# Substitutions in a nanobody designed against a bacterial GP-PDE domain-containing protein

The target is a bacterial GP-PDE domain-containing protein.

Target sequence: MADMKKILIGAHRGAMCHAPENSLAAFEKAIDFGTYRIECDIRQTKDGHLVMMHDASVNRTTDGTGAVAEMSLEDLKRLRLGSENVPTLAESLTCVKGRCLMLLELKDEGIAADVVRAVEAADMIGDCTLISFSEDNLLEARRANPEVLIGFFHLEPKPIDPTKVVDEFGASLLVVWPAAAQPDVIGAAKAAGLHVRCGFRDDLTYEDSVEVFQRMVDMGVDEISCGRPDWIGRMIRERHPRAS

Starting nanobody (VHH), numbered sequentially like the target: DVQLVESGGGLVQPGGSLRLSCAASGRITRFNAMGWFRQAPGKEREFVVAITGFGRTYDAVSLEGRFTISRDNAKNTVYLQINSLRPEDTAVYYCASANGIPYRGFSDDEVIDYWGQGTLVTVSS

Computed backbone of the complex, before any changes:
Amino acid sequence: MADMKKILIGAHRGAMCHAPENSLAAFEKAIDFGTYRIECDIRQTKDGHLVMMHDASVNRTTDGTGAVAEMSLEDLKRLRLGSENVPTLAESLTCVKGRCLMLLELKDEGIAADVVRAVEAADMIGDCTLISFSEDNLLEARRANPEVLIGFFHLEPKPIDPTKVVDEFGASLLVVWPAAAQPDVIGAAKAAGLHVRCGFRDDLTYEDSVEVFQRMVDMGVDEISCGRPDWIGRMIRERHPRAS
Amino acid sequence: DVQLVESGGGLVQPGGSLRLSCAASGRITRFNAMGWFRQAPGKEREFVVAITGFGRTYDAVSLEGRFTISRDNAKNTVYLQINSLRPEDTAVYYCASANGIPYRGFSDDEVIDYWGQGTLVTVSS
């Protein structure tokens, strides 16, 4: 049996370097590039709808101004996200269902039960992992569905506390920040039975990205994410000519 | 750390049934899927079925429901019941486990963290 585990491709806000971040077009591009798990960001509108948006405001990525939490879905749908519109979570799940796995980051407090219900309604509990910087969101997600996979962010350059992360929260995924990515951190996470995902900056040159990719592979990272999942796919093919 | 040991393979007649077992040792949580792959002579290894510690299952579409997986969390064991056996089911059957992969993502053998040694099923013609 082959000993080499394939590096899995993650896409950051979809293929955000090829289409507007957190848009259906970015998700379509990520799928076309062979992405294993698409990451995206969820916020709640004033009138309670779940939409794809990284920032609390619409200012950076759209032609509008204002906070997502102060806008209705109708208001958000009038905005232009490049050549796209801001998608809802439901639209995004429909786009990706049966084609790719998703990593859903909950950006707002108190939305986890609603996110779980949307994923359940799409019959996608078996396709999604939920992650948040808010531990309360993770606990709420677990209460809403005892079987859903959750992930934990790891920002510190020291090994995880497996009692908290695995035993208390029941996490299955660790997303390790670049500043924390070092052999003892990755090794401890894998020994605790966690899947390790790391990302690198979306604005690197291809040549710099190759160096970072190789360092992550050498540390034992399972899944590597970027806004250019096509570059990761190319790096994997150059390392494993039959994988792609 | 994790070891997967299959048993129950053997020679069977067409139309018969067989039950495979996979005992796991080491750290496998209820959130981590376990499942089965198979490799027929001269073919690539293919996904058969997966199950979570909560009893959620995911089957390869081509198997037409002839394969039933179950999981006994107390014994840390998964079982594969194969019914209506056909000569094309002849293969080495591998138990598998993956960490942190939603169970519908289990279908790609490149996500698998741990493999058993395999057990041979031969369906006579």
């Amino acid at each position: 049996m082959a000993d080499m585990k394939k590096i899995l491709i993650g896409a950051h806000r979809g293929a955000m370097c090829h289409a507007p971040e957190n848009s259906l077009a970015a998700f379509e591009k990520a799928i076309d590039f062979g992405t294993y798990r698409i990451e995206c960001d969820i916020r709640q509108t004033k009138d309670g709808h779940l939409v794809m948006m990284h920032d609390a405001s619409v200012n950076r990525t759209t032609d509008g101004t204002g906070a997502v939490a102060e806008m209705s879905l109708e208001d958000l749908k009038r905005l232009r996200l490049g050549s796209e519109n801001v998608p809802t979570l439901a639209e995004s799940l429909t786009c990706v269902k049966g084609r790719c796995l998703m990593l859903l980051e909950l950006k707002d407090e108190g939305i986890a039960a609603d996110v779980v219900r949307a994923v359940e309604a799409a019959d996608m509990i078996g396709d999604c992992t939920l992650i948040s910087f808010s531990e309360d969101n993770l606990l709420e997600a677990r209460r809403a569905n005892p079987e859903v996979l959750i992930g934990f962010f790891h920002l510190e350059p020291k090994p995880i506390d497996p009692t908290k992360v695995v035993d208390e929260f029941g996490a299955s995924l660790l997303v390790v920040w670049p500043a924390a990515a070092q052999p003892d951190v990755i090794g401890a996470a894998k020994a605790a039975g966690l899947h390790v995902r790391c990302g690198f900056r979306d604005d690197l040159t291809y040549e710099d990205s190759v160096e970072v990719f190789q360092r992550m592979v050498d540390m034992g990272v399972d899944e590597i994410s970027c806004g250019r999942p096509d570059w990761i796919g190319r790096m994997i093919r150059e390392r494993h000519p039959r994988a792609s | 750390d994790v070891q997967l040991v299959e048993s129950g393979g053997g020679l069977v007649q067409p139309g018969g049934s067989l039950r495979l077992s996979c005992a796991a040792s080491g750290r496998i949580t209820r959130f981590n899927a376990m499942g089965w792959f198979r490799q027929a002579p001269g073919k690539e290894r293919e996904f058969v079925v997966a199950i979570t510690g909560f009893g959620r299952t995911y089957d390869a579409v081509s198997l037409e429901g002839r394969f039933t997986i179950s999981r006994d969390n107390a014994k840390n064991t998964v079982y594969l019941q194969i019914n209506s056996l056909r000569p094309e089911d002849t293969a080495v059957y591998y138990c598998a486990s993956a960490n942190g992969i939603p169970y519908r993502g289990f279908s790609d053998d490149e996500v698998i963290d741990y493999w058993g040694q395999g057990t041979l099923v031969t369906v006579s013609s």

All complex structures here are predicted, and each effect on binding is judged from those models rather than from measurement.

## Design 1: R56Q, P102F and Y103F

In the starting nanobody, Arg56 of CDR2 forms a salt bridge with the target's Glu147. In CDR3, Pro102 rests against target Leu101, Asp127 and Leu149, while Tyr103 makes a backbone hydrogen bond with target Gly126. With all three substituted, the design ranks far worse than the start, which remains the parent (the best design so far). No reliable binding mode emerges. The lost charge or the bulky ring replacing proline could be responsible, but their effects cannot be separated.

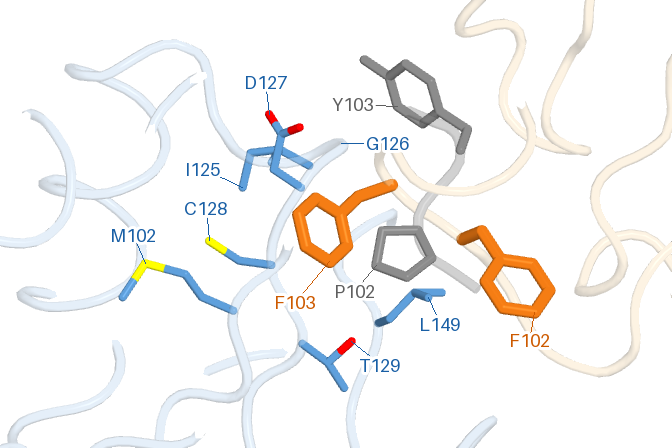
P102F and Y103F overlaid on the parent's pose near target Gly126, Asp127 and Leu149, with old side chains gray, new ones orange and target residues blue. The close-ups each come from a single predicted structure, whose polar contacts are dashed; the text counts only contacts that most of the models share.

## Design 2: I101V, P102Y and R104V

These substitutions all fall in CDR3. Ile101 lies against target Tyr36, Pro102 covers target Leu101, Asp127 and Leu149, and Arg104 forms salt bridges with target Asp123 and Asp127. The design scores far below the parent and is discarded. Its placement on the target is uncertain. An aromatic residue at 102 may again be too large, although removing a positive charge beside two aspartates is also a plausible cause.

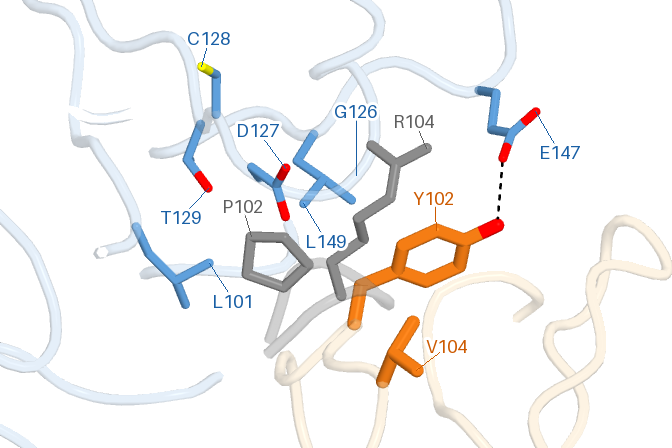
P102Y and R104V beside target Leu101, Gly126, Asp127 and Leu149.

## Design 3: E110Y

Glu110 of CDR3 packs against the target's Lys6 and pairs with its charge. Tyrosine here outperforms the parent in silico, and this design becomes the new parent. The ring keeps contact with Lys6 and also reaches Leu8 on a target strand. The added nonpolar packing probably outweighs the salt bridge, as can happen when an ion pair is exposed to water.

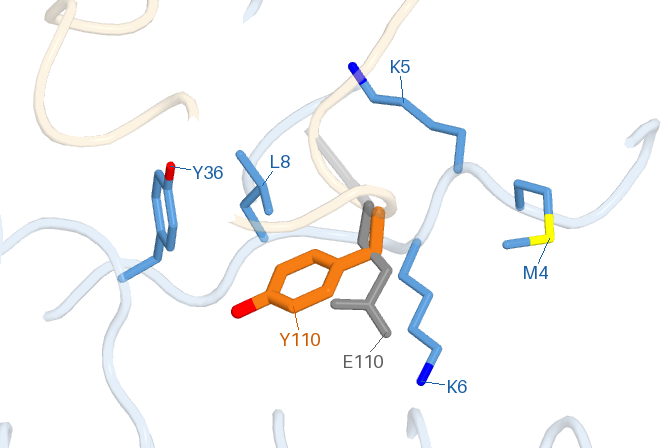
E110Y beside target Lys6, Leu8 and Tyr36.

## Design 4: I101V

The binder's Ile101 packs against target Tyr36, and valine shortens it by one carbon. The result ranks worse, so isoleucine stays. Val101 only grazes target Tyr36 and His195. Nearby, binder Asn99 gains contact with target Leu194 but loses a hydrogen bond to the Gly193 backbone, and binder Gly105 loses its bond to Tyr36. In this parent, the smaller side chain seems to support the loop less well.

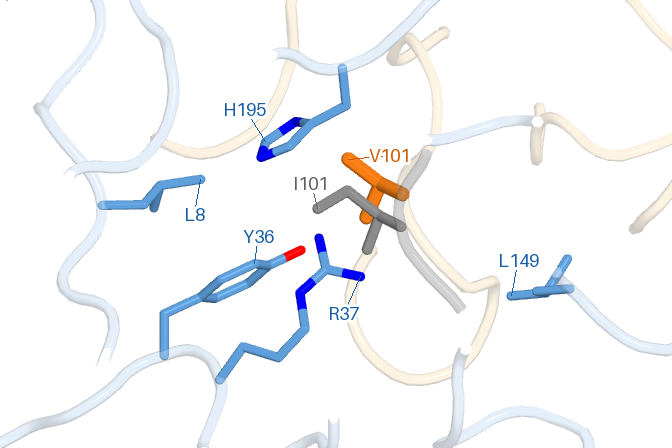
I101V among target Tyr36, Arg37 and His195.

## Design 5: D113V

Asp113 of CDR3 forms a salt bridge with target Lys5 but also sits near the like-charged target Asp222. Substituting valine puts the design far below the parent, which is kept. The prediction no longer settles on a dependable pose. Any relief from repulsion is apparently outweighed by losing the Lys5 pairing, or by an effect on the shape of CDR3.

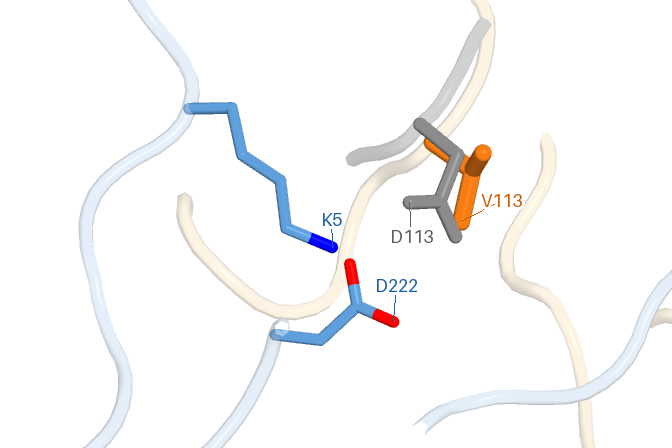
D113V overlaid on the parent's pose, with target Lys5 and Asp222.

## Design 6: F54L

Phe54 of CDR2 lies on Pro146 and Glu147 in a target loop. The leucine design underperforms in silico and is dropped. Leu54 still touches both residues, but binder Phe31 loses target Leu149 and binder Tyr103 loses its backbone bond to target Gly126, while binder Asn32 gains a bond to target Gly193. A flat ring, well suited to stacking on proline, may seat the nanobody better than a branched chain.

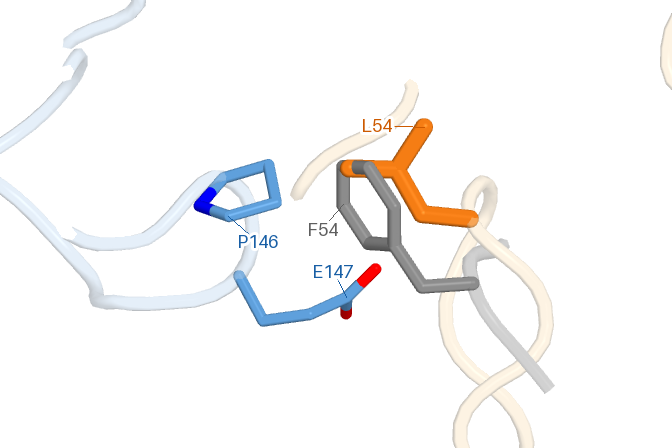
F54L against target Pro146 and Glu147.

## Design 7: F31Y and Y110Q

Phe31 of CDR1 packs against target Arg142, Leu149 and Gly170, and the binder's Tyr110 against target Lys6 and Leu8. Together, the substitutions rank about level with the parent, and neither is adopted. Tyr31 keeps the ring's packing and adds hydrogen bonds to Arg142 and the target's Pro146 backbone. Gln110 touches only Lys6, and binder Asn99, Gly100 and Gly105 each lose a hydrogen bond. Gains and losses may cancel.

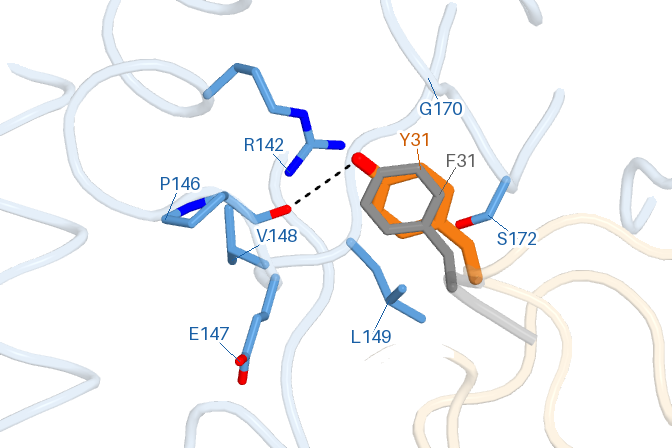
F31Y beside target Arg142, Pro146, Leu149 and Gly170.

## Design 8: F54S

A small, polar serine replaces the binder ring that covers target Pro146 and Glu147. This design scores far below the parent, so Phe54 is retained. Ser54 reaches only Glu147, binder Arg56 loses its salt bridge to that residue, and binder Arg30 comes close to the like-charged target Arg142. The order of phenylalanine, then leucine, then serine suggests that this site rewards a broad nonpolar surface.

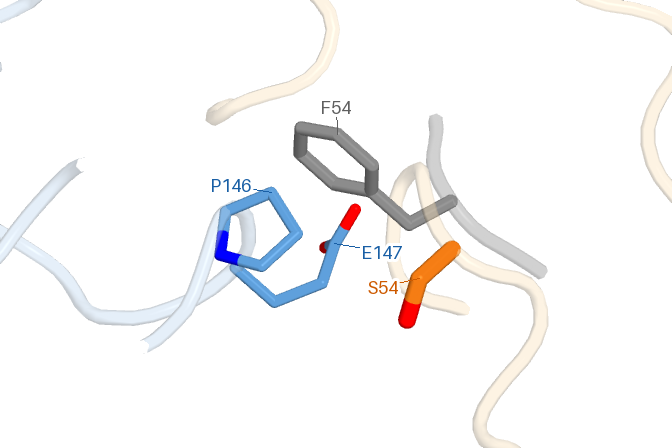
F54S next to target Pro146 and Glu147.

## Design 9: G105M

Gly105 of CDR3 hydrogen-bonds through its backbone to target Tyr36. With methionine there, the design ranks worse and is set aside. Met105 packs on target Leu101, but the Tyr36 bond disappears, as does the bond from binder Gly100 to target Arg37. Binder Asn99 also switches its hydrogen bond from target Gly193 to Lys190. Accommodating a long side chain may rearrange the loop at a cost that the new packing does not repay.

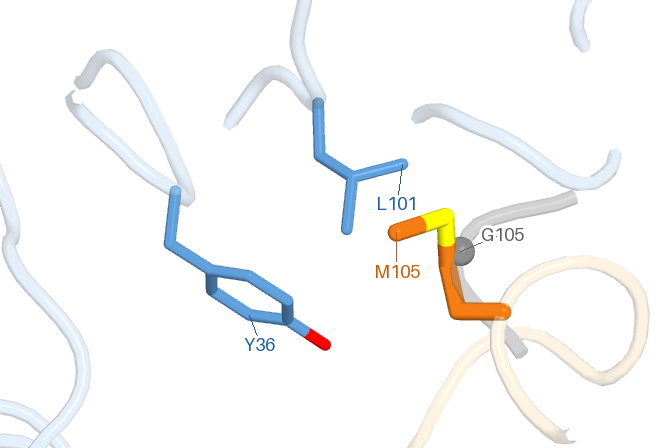
G105M with target Tyr36 and Leu101.

## Design 10: F31N and I101V

This pair reduces two nonpolar binder residues: Phe31, which contacts target Arg142, Leu149 and Gly170, and Ile101, which contacts target Tyr36. It underperforms the parent in silico and is not carried forward. Asn31 hydrogen-bonds to the backbone of target Pro146 and Glu147, but of the former packing partners it keeps only Leu149. Val101 makes only faint contacts. Since I101V alone already ranks worse in this parent, the cost of the asparagine is unclear.

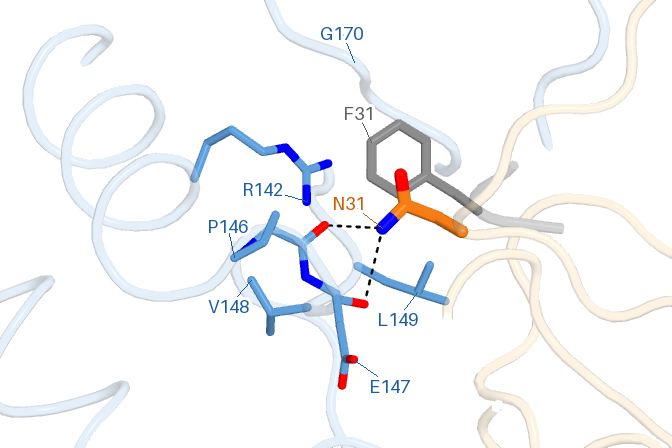
F31N among target Arg142, Pro146, Glu147 and Leu149.

## Design 11: Y103I, D109E and Y110E

Within CDR3, Tyr103 packs on target Gly126 and bonds to its backbone, Asp109 has no lasting target contact, and Tyr110 touches target Lys6 and Leu8. The combination scores above the parent and replaces it. Ile103 preserves both Gly126 interactions, so the aromatic ring appears dispensable. Glu109 makes no stable contact either, and Glu110 packs only on Lys6. Elsewhere, binder Phe31 gains target Glu147 and binder Arg56 gains target Ile125, while binder Gly105 loses its Tyr36 bond. The local contacts do not explain the improvement, particularly as it includes a reversal of E110Y.

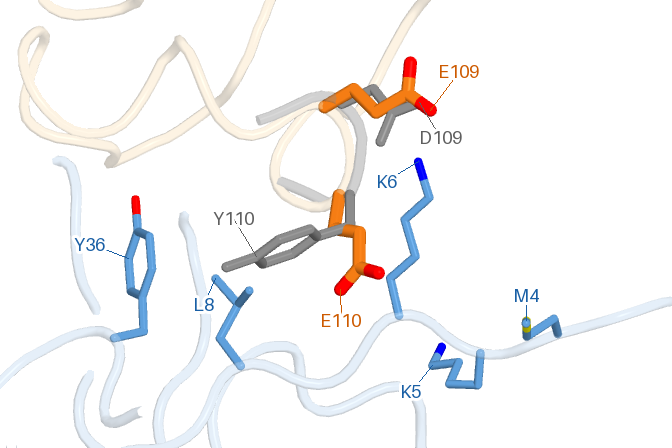
Y110E and D109E, with target Lys6, Leu8 and Tyr36.

## Design 12: R27G, F31A and I101L

In CDR1, Arg27 pairs with target Asp167 and packs on Ala192, while Phe31 contacts target Arg142, Glu147, Leu149 and Gly170. Binder Ile101 now touches target Tyr36 and His195. The three substitutions rank worse, leaving design 11 as the parent. The nanobody shifts, with Ala31 moving to target Val166, Gly193 and Leu194, and binder Phe54 leaving target Pro146 for Arg142 and Gly170. Gly27 scarcely meets the target, and binder Leu101 keeps only Tyr36. The large CDR1 side chains may help hold the original pose.

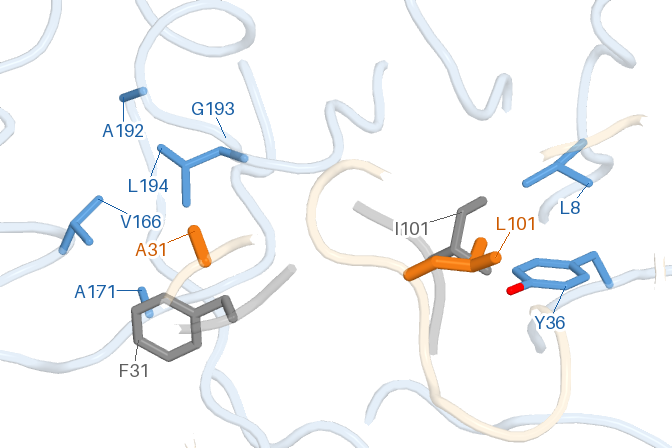
F31A and I101L, with the parent overlaid on the new pose, near target Tyr36, Val166, Gly193 and Leu194.

## Design 13: R56W and G100K

The binder's Arg56 packs on target Ile125 and pairs with Glu147, and its Gly100 makes a backbone hydrogen bond to target Arg37. Tryptophan and lysine at these positions score far below the parent and are rejected. The complex cannot be modelled with confidence. Tryptophan cannot form the salt bridge, and lysine would bring bulk and positive charge near Arg37, so either could contribute.

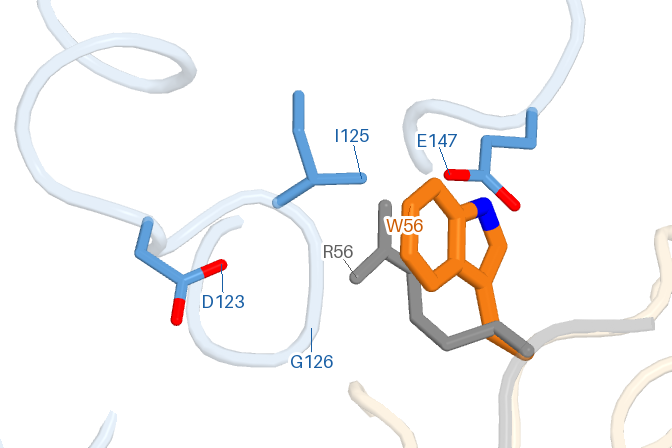
R56W overlaid on the parent's pose, near target Ile125 and Glu147.

## Design 14: I101V and E110N

In the parent's CDR3, Ile101 packs against target Tyr36 and His195, and Glu110 against target Lys6. This design outperforms the parent in silico, and both substitutions are carried forward. Asn110 keeps the packing and adds a hydrogen bond to the Lys6 backbone. Val101 lightly brushes target Tyr36, Leu149 and His195, and binder Asn99 and Gly100 lose their backbone bonds to target His195 and Arg37. The new Lys6 bond may compensate, but I101V is never tested alone in this parent, so the credit cannot be assigned.

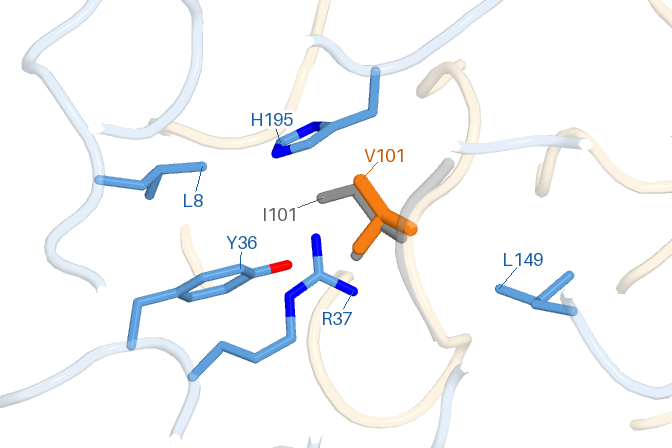
I101V with target Tyr36, Leu149 and His195.

## Design 15: N32A, R56L and P102F

Asn32 of CDR1 only skims target Gly193. Binder Arg56 contacts target Ile125 and Glu147, and binder Pro102 sits on target Leu101, Asp127 and Leu149. Substituting all three yields a design that ranks far worse, and the parent stands. No trustworthy pose is found. The result echoes design 1, which also removes the Arg56 charge and puts phenylalanine at 102, making those changes likelier causes than N32A.

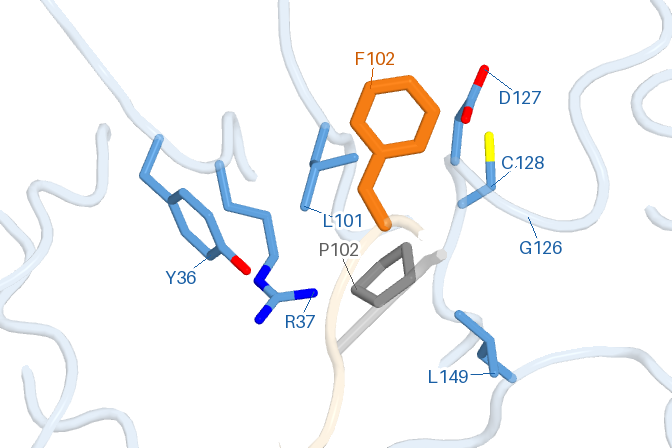
P102F beside target Leu101, Asp127 and Leu149.

## Design 16: F31Y, V101P and R104L

Binder Phe31 packs on target Arg142, Glu147, Leu149 and Gly170, and binder Val101 has only marginal contacts. Binder Arg104 packs on target Gly126 and Asp127, with a backbone hydrogen bond to Gly126. The design underperforms by a wide margin in silico and is not kept. Tyr31 again bonds to Arg142 and the target's Pro146 backbone, Pro101 hardly touches the target, and Leu104 keeps only the Asp127 contact. Because F31Y is tolerated in design 7, the likelier causes are the lost Gly126 interactions or a proline constraining CDR3.

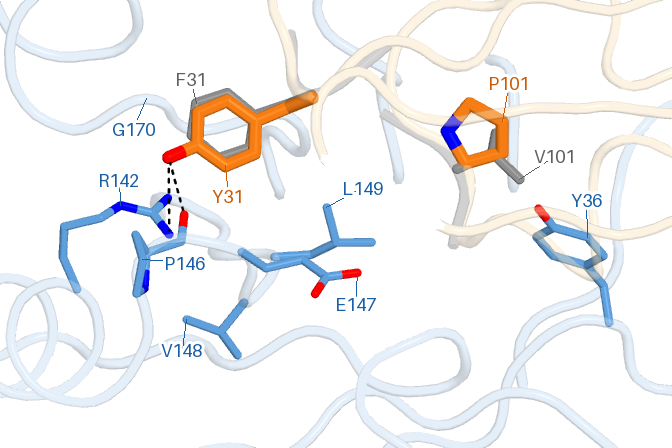
F31Y and V101P with target Tyr36, Arg142, Pro146 and Leu149.

## The best design and what the predictions favor

Design 14 is the best overall. It carries I101V, Y103I, D109E and E110N, ranks far better than the start, and has a confidently predicted interface.

Final sequence: DVQLVESGGGLVQPGGSLRLSCAASGRITRFNAMGWFRQAPGKEREFVVAITGFGRTYDAVSLEGRFTISRDNAKNTVYLQINSLRPEDTAVYYCASANGVPIRGFSDENVIDYWGQGTLVTVSS

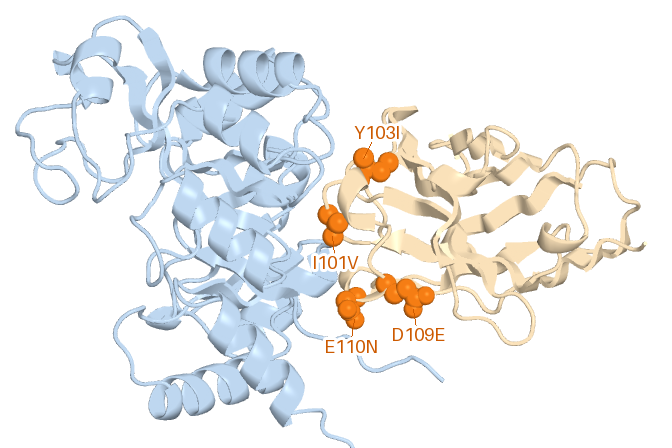
The whole final complex, with the target pale blue, the binder pale orange and side chains that differ from the start as orange spheres.

The predictions favor aromatic rings at two binder positions: Phe54 on target Pro146 and Glu147, and, on less direct evidence, phenylalanine or possibly tyrosine at 31, against target Arg142, Leu149 and Gly170. They also favor the charge pairs of binder Asp113 with target Lys5 and binder Arg56 with target Glu147. In CDR3, a compact Pro102 fits against target Leu101, Asp127 and Leu149, while residues 103 and 104 bond to the target's Gly126 backbone. Isoleucine serves at 103, and arginine is best kept at 104. The evidence for positions 56, 102 and 104 comes only from combined substitutions.

Binder positions 101 and 110 depend on context. Isoleucine or valine can lie by target Tyr36, and target Lys6 accepts tyrosine packing or an asparagine hydrogen bond without needing a salt bridge. The models argue against shrinking Phe54, making Asp113 nonpolar or placing methionine at 105 and, more tentatively, against aromatic residues at 102 or the loss of either Arg56 or Arg104.